Researcher: The surface to be covered combines helices and neighbouring strands on ribonuclease P/MRP protein subunit POP5 from Branchiostoma. The binder is a 63-residue minibinder.

Target: MVRFKHRYVLAELVFGNDLLVYNVTQRVVYAAVRDIIEQLHGGYGIGLFTPGMSVKYINEYTRMVMVRCRRENLKILASAIPFIKHLPDGKGGQFPCFLRTLHVGGSIKACQKWLVQHNRQVLPTLLLRCTSEEEKSRMRKSIFDSTIVKEEPWTEGKNDT

Starting binder: DDDDDDDIKFFLKVFLKMLKKFYSSNDVEEFKKYLSSSSSSSSSFVFKIMKEQFLIILKIFKN

Backbone model:
């Protein structure tokens, strides 16, 4: 009957080399967070943080990620994130990548509201990187759909095997 | 006032401990100077991001 309260950290993936695009998955981010917490706090820290920790969202265009943790673990999660310096590249190597925390929310809905505002602010900058009107249109649709279409059915663990 | 100072000192101790784990003593001292003084035109992108994160984390620790 115990219900755990959670917190949600919204962070931006900042690539050290923007010339290459890497496929960063939720699993990759989760592993990086777990590893940095272990490096900073040892096995004691990992035993406390693994329950309730997950990566709930990632968008490839905005490079935003959402990391959930239990409320009591927020201080440790938030203080560990700035020390992540690399992520796996999916090919057995690593690439330089930082996580830049931008917002902390008490619910997925609160974070989604923040994301809508954030995406509206950063979209013009992202569109400057596009080379065609088709690319711009696809980017707008992808960012808008991933932010708005999921606002109600923010369902985690839909396919949990 | 003194309670706020104690919370800030605690956070600084934790943050400095983490910095020392991942950065050289010279880099840590340079970052400390960056935090204490006006930004110079040559301040590092990494230090700018770390200061931004430091302030966000400080806010979290106060809650």
């Amino acid at each position: 009957m115990v219900r755990f309260k959670h917190r949600y950290v919204l962070a931006e993936l900042v690539f050290g080399n923007d010339l290459l695009v890497y496929n960063v998955t939720q699993r990759v981010v989760y592993a990086a967070v777990r590893d940095i917490i272990e490096q900073l706090h040892g096995g004691y820290g990992i035993g406390l943080f693994t329950p309730g920790m997950s990566v709930k969202y990632i968008n490839e265009y905005t490079r935003m990620v959402m990391v959930r943790c239990r409320r009591e673990n927020l201080k440790i999660l938030a203080s560990a994130i700035p020390f992540i310096k690399h992520l796996p590249d999916g090919k057995g190597g690593q690439f330089p990548c930082f996580l830049r925390t931008l917002h902390v929310g008490g619910s997925i809905k609160a974070c989604q509201k923040w994301l809508v505002q954030h995406n509206r602010q950063v979209l013009p900058t992202l569109l400057l990187r596009c080379t065609s009107e088709e690319e711009k249109s696809r980017m707008r649709k992808s960012i808008f759909d991933s932010t708005i279409v999921k606002e109600e059915p923010w369902t985690e663990g839909k396919n949990d095997t | 006032d003194d309670d706020d100072d104690d919370d800030i000192k605690f956070f600084l101790k934790v943050f400095l401990k983490m910095l020392k784990k991942f950065y050289s003593s010279n880099d840590v001292e340079e970052f400390k100077k960056y935090l204490s003084s006006s930004s110079s035109s040559s301040s590092s992108f990494v230090f700018k991001i770390m200061k931004e994160q430091f302030l966000i984390i400080l806010k979290i620790f106060k809650n």

How does it sit there?

Modeller: Its first helix lies against the target's L40 and F83, while its third runs from the strands around R100, past P82, to L74 and K75. All structures and binding effects here are computed, not measured, and may be mistaken.

Researcher: Is the I60E variant going to bind the target worse?

Modeller: Yes, it is predicted to. The binder's I60, in the third helix, rests against the target's L74 and K75. With glutamate there, no reliable binding arrangement emerges. A nearby lysine might seem to invite an acid, but leucine and the lysine's carbon chain probably suit a nonpolar partner.

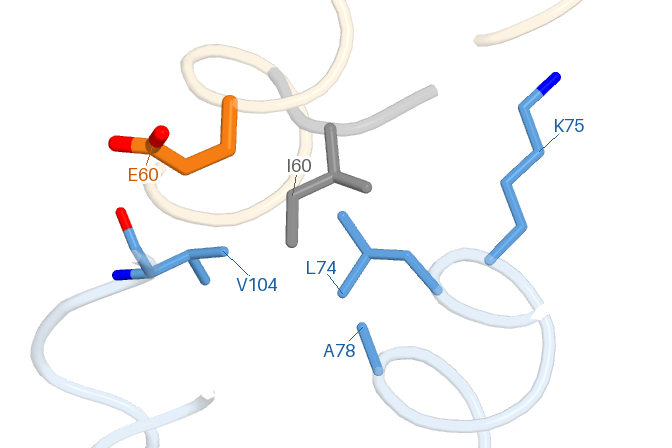
I60E near target L74 and K75, with the old side chain gray, the new one orange and target residues blue. Each close-up shows one of several predicted models, with close polar atoms joined by dashes; a bond that most other predictions lack is treated as absent in the text.

Researcher: Is binding preserved with F45H, E52K and Q53M together?

Modeller: No, predicted binding is reduced. In the third helix, F45 touches the target's V14, E52 forms a salt bridge with its R100, and Q53 hydrogen-bonds to its T101 backbone. The variant cannot be placed with confidence. Lysine could repel R100 and methionine cannot replace that hydrogen bond, but their effects are not separated.

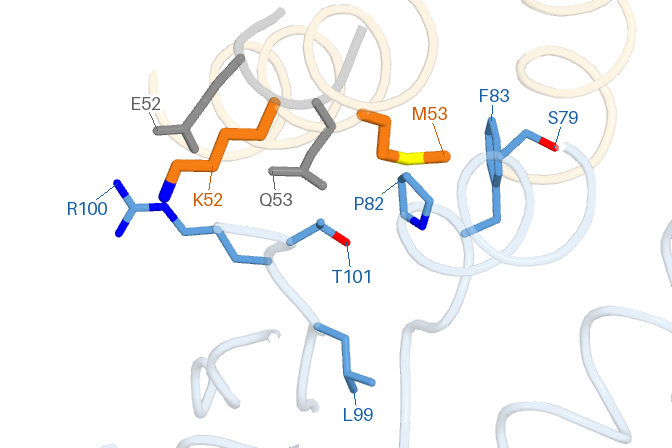
Q53M and E52K, overlaid on the earlier design's pose, near target P82, R100 and T101.

Researcher: Should L19K go into the affinity-maturation round?

Modeller: No; it is expected to undermine binding. L19, in the first helix, leans on the target's F83, and the lysine variant finds no convincing fit. Burying a charge beside that ring is probably costly.

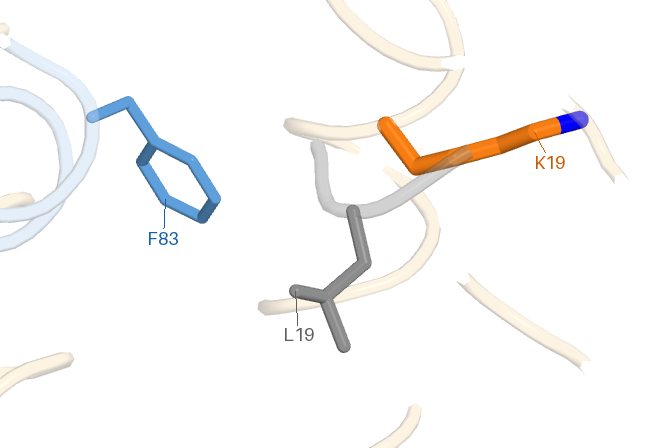
L19K, overlaid on the earlier design's pose, beside target F83.

Researcher: Would a variant with F15M, F22L and I57L bind better or worse than the working design?

Modeller: Worse, by prediction. F15 meets the target's F83, F22 spans its I36, Q39, L40 and F83, and I57 covers its A78, S79 and P82. The variant's placement is uncertain. All the replacements are nonpolar, so shape or aromatic character may matter, though no single substitution can be blamed.

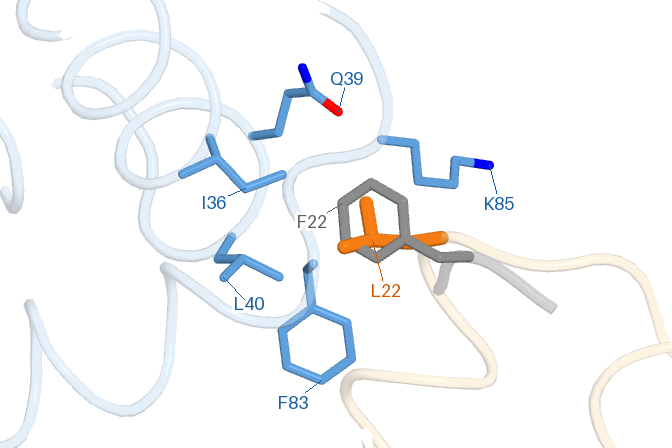
F22L among target I36, Q39, L40 and F83.

Researcher: What happens to binding with L19N, I56F and I60L?

Modeller: Modelled binding gets weaker. These positions normally contact the target's F83, T101 and the L74–K75 pair, respectively, and the variant has no dependable pose. Asparagine brings polarity to a greasy contact, phenylalanine adds bulk and leucine moves a branch; any could contribute.

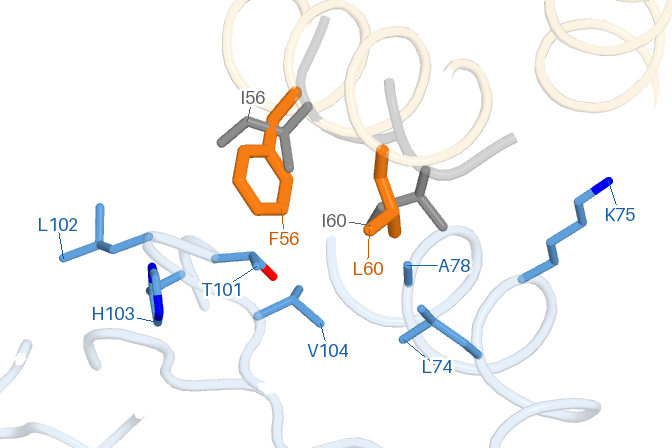
I60L and I56F near target L74, K75 and T101.

Researcher: Is the variant with M18V, L19S and F61Q going to bind worse?

Modeller: Yes, that is the prediction. M18 and L19 help enclose the target's F83, M18 also reaches its L40, and F61 lies against its K75. No clear docking remains. Smaller or more polar side chains plausibly leave these surfaces poorly covered.

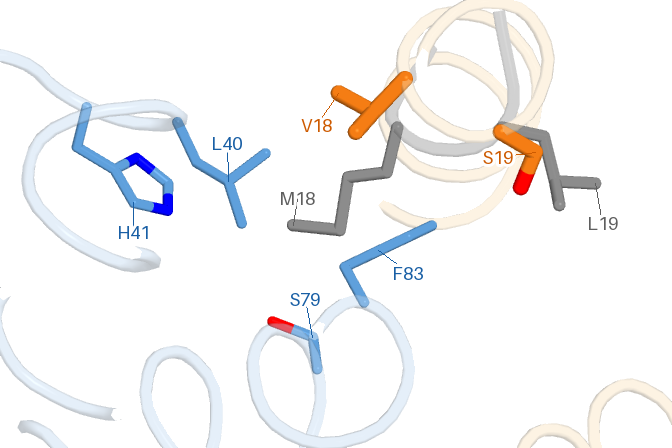
M18V and L19S near target L40 and F83.

Researcher: Is binding preserved with F15P, F22Y and I60Q?

Modeller: No, computed binding falls. F15 and F22 flank the target's F83, and I60 meets its L74, but the variant's contacts are unresolved. Proline can disrupt the first helix, while the other substitutions add polar groups at largely nonpolar sites. Their shares are unknown.

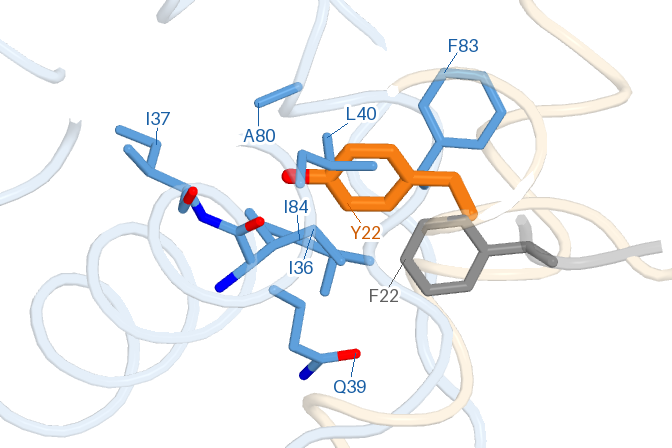
F22Y, overlaid on the earlier design's pose, near target I36, Q39, L40 and F83.

Researcher: Should M50Q go into affinity maturation?

Modeller: No; it is predicted to weaken binding, so the starting sequence remains the working design. M50, in the third helix, nestles against the target's P82 and F83. With glutamine, the complex is poorly defined. The length is similar, but an amide probably suits those rings less than sulfur and carbon do.

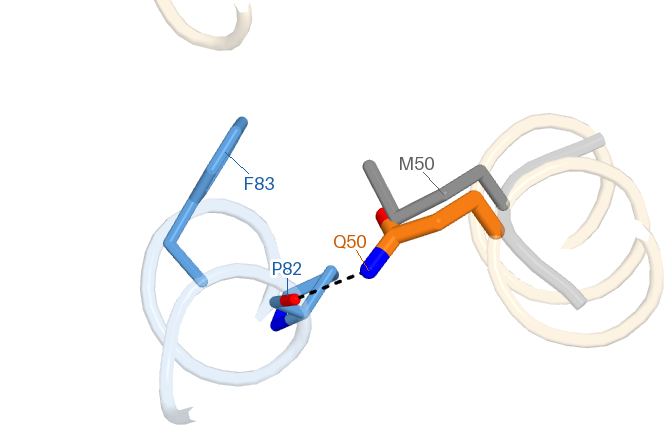
M50Q beside target P82 and F83.

Researcher: Would V14K in the binder bind better or worse than the working design?

Modeller: Better, in the prediction, and it is carried forward. This first-helix valine has no consistent contact. Lysine lies against the target's H41 and hydrogen-bonds to it, probably thanks to its reach and polar tip. Elsewhere, the binder's Y23 gains a hydrogen bond to the target's P82 backbone, and F45 meets the target's F98.

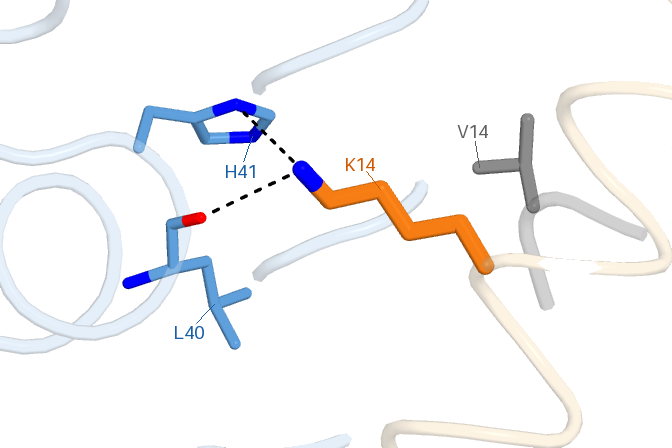
Binder V14K near target L40 and H41.

Researcher: What happens if we then go with K14A?

Modeller: Predicted binding weakens, so lysine stays. Alanine is too short to reproduce the contact with the target's H41 and has no side-chain donor, and the variant lacks a trustworthy pose. That suggests the gain came from more than removing valine.

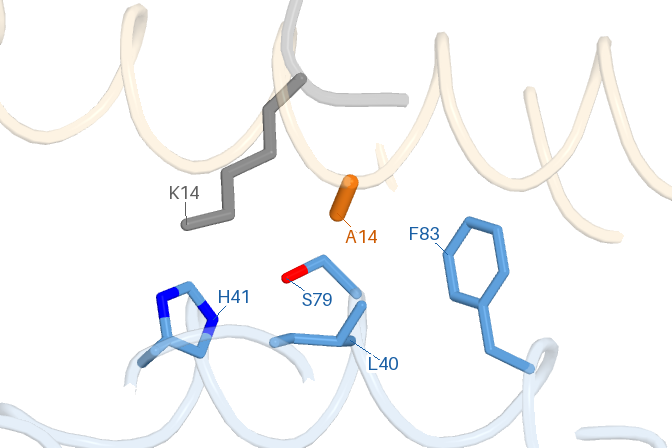
K14A near target L40 and H41.

Researcher: Is the Q53N variant going to bind worse?

Modeller: No, it is predicted to bind better and joins the working design. Asparagine keeps glutamine's contact with the target's P82 and its hydrogen bonds to T101. It gives up packing against R100 and T101 but adds a hydrogen bond to the L99 backbone, so the shorter amide may suit this strand edge. The binder's V46 and I49 gain contacts, while F11 leaves the target's S79 and Y23 loses its bond to P82.

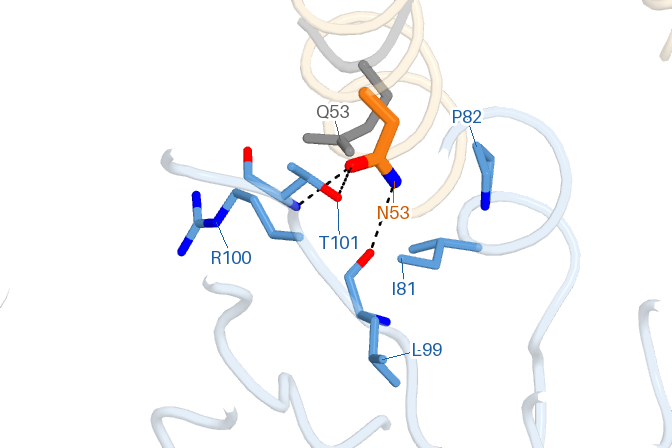
Q53N near target P82, L99, R100 and T101.

Researcher: Is binding preserved in the F15L variant?

Modeller: No, it is predicted to drop sharply. F15 sits against the target's F83, and with leucine no credible arrangement is found. Since this substitution comes alone, it suggests that the ring's broad face supplies something a smaller nonpolar side chain cannot.

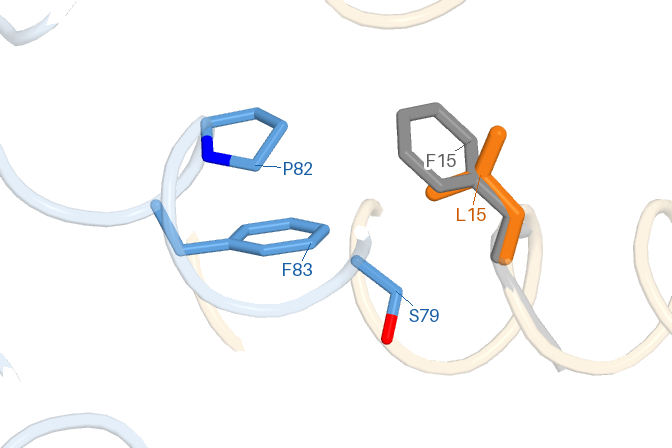
F15L near target S79, P82 and F83.

Researcher: Should L19I go into affinity maturation?

Modeller: No; it is expected to undermine binding severely. Isoleucine still touches the target's F83, as leucine does, so the contacts don't explain the loss. Branching next to the backbone may suit the helix or the local packing less well.

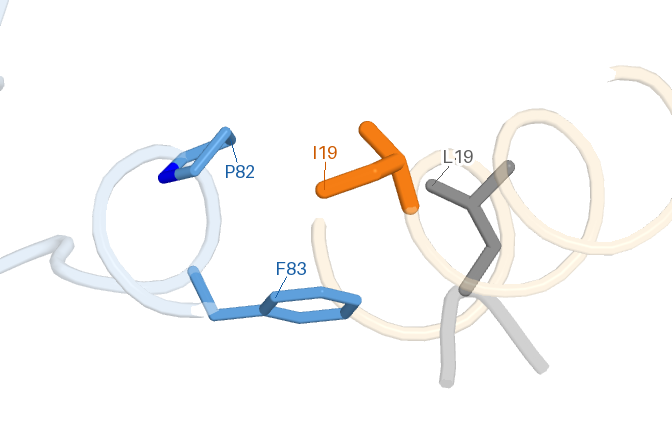
L19I beside target P82 and F83.

Researcher: Would E52A, I57L and I60E together bind better or worse than the working design?

Modeller: Worse, as modelled. A52 still touches the target's R100 but cannot form the salt bridge. L57 retains the target's A78 and S79, and E60 retains its L74, though now with a charged side chain. Elsewhere, M50 loses contact with P82 and Y23 regains its bond there. The missing salt bridge and the acid at 60 are plausible causes, but this variant cannot distinguish them.

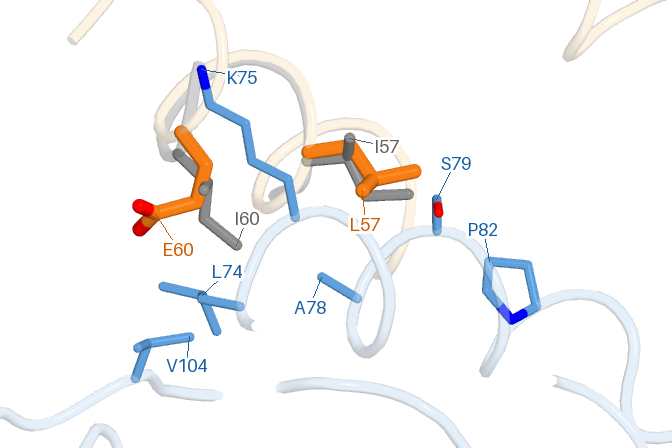
I57L and I60E near target L74, K75, A78 and S79.

Researcher: What happens to binding with Y23F?

Modeller: It gets weaker in the prediction. Y23, in the loop after the first helix, rests on the target's K85. Phenylalanine keeps that contact and adds F83, so packing doesn't account for the result. The hydroxyl may matter, although the working design shows no steady hydrogen bond from it to the target.

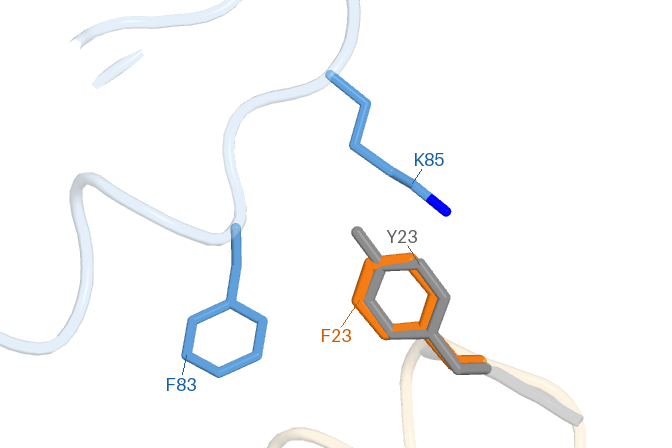
Y23F beside target F83 and K85.

Researcher: Is the variant with S41E, I49Y and N53Q going to bind worse?

Modeller: No, it is predicted to bind far better and becomes the working design. Loop position 41 has no lasting target contact either way. In the third helix, I49 touches the target's V14, F98 and R100; tyrosine trades V14 for P82 and L99 and hydrogen-bonds to the L99 backbone. Restored Q53 gives up its own bond to L99, keeps those to T101, and again packs against R100 and T101.

Elsewhere, F11 returns to the target's S79, Y23 gains F98 and the P82 backbone bond, and V46 leaves F98. Tyrosine may take over asparagine's job at L99 while covering more surface, but no substitution here earns the credit alone.

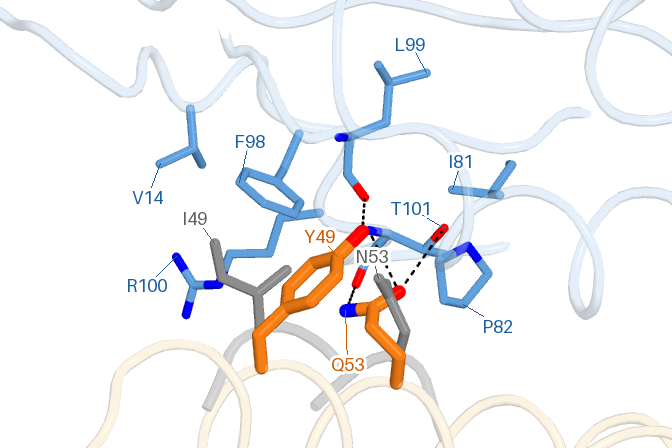
N53Q and I49Y near target P82, F98, L99, R100 and T101.

Researcher: Which design comes out best overall?

Modeller: That one. It differs from the start by V14K, S41E and I49Y, with much stronger predicted binding and a confidently modelled interface.

Best design: DDDDDDDIKFFLKKFLKMLKKFYSSNDVEEFKKYLSSSSSESSSFVFKYMKEQFLIILKIFKN

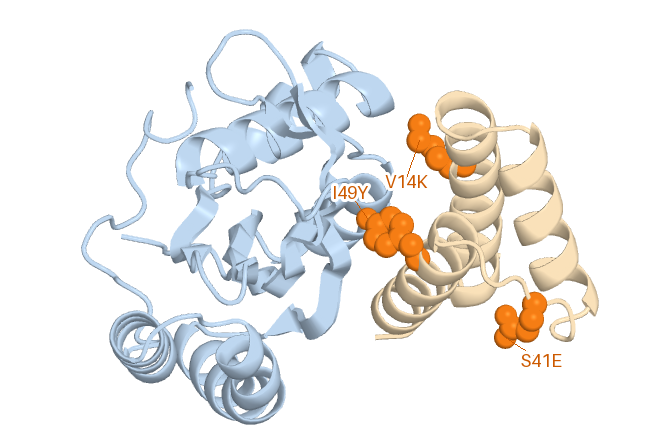
The whole final complex, with the target pale blue, the binder pale orange and side chains differing from the start as orange spheres.

Researcher: What does this target want from a binder?

Modeller: The predictions favor close nonpolar packing around the target's L40, P82 and F83, from the binder's F15, M18, L19, F22 and M50. The evidence is strongest for phenylalanine at 15 and leucine at 19. I57, I60 and F61 extend that cover toward the target's L74 and K75, with D7 forming a salt bridge to K75.

Along the target's strands, they favor hydrogen-bonding partners for the L99 and T101 backbones, supplied by Y49 with Q53, and an acid at 52 facing R100, though that acid is never changed alone. They also prefer tyrosine at 23 and lysine at 14, although the lysine's contact with the target's H41 is not evident in the final model.

They disfavor lysine at 19, glutamine at 50 and glutamate at 60, all at nonpolar contacts. Around the target's F83, even conservative swaps such as F15L and L19I are predicted to cost a great deal.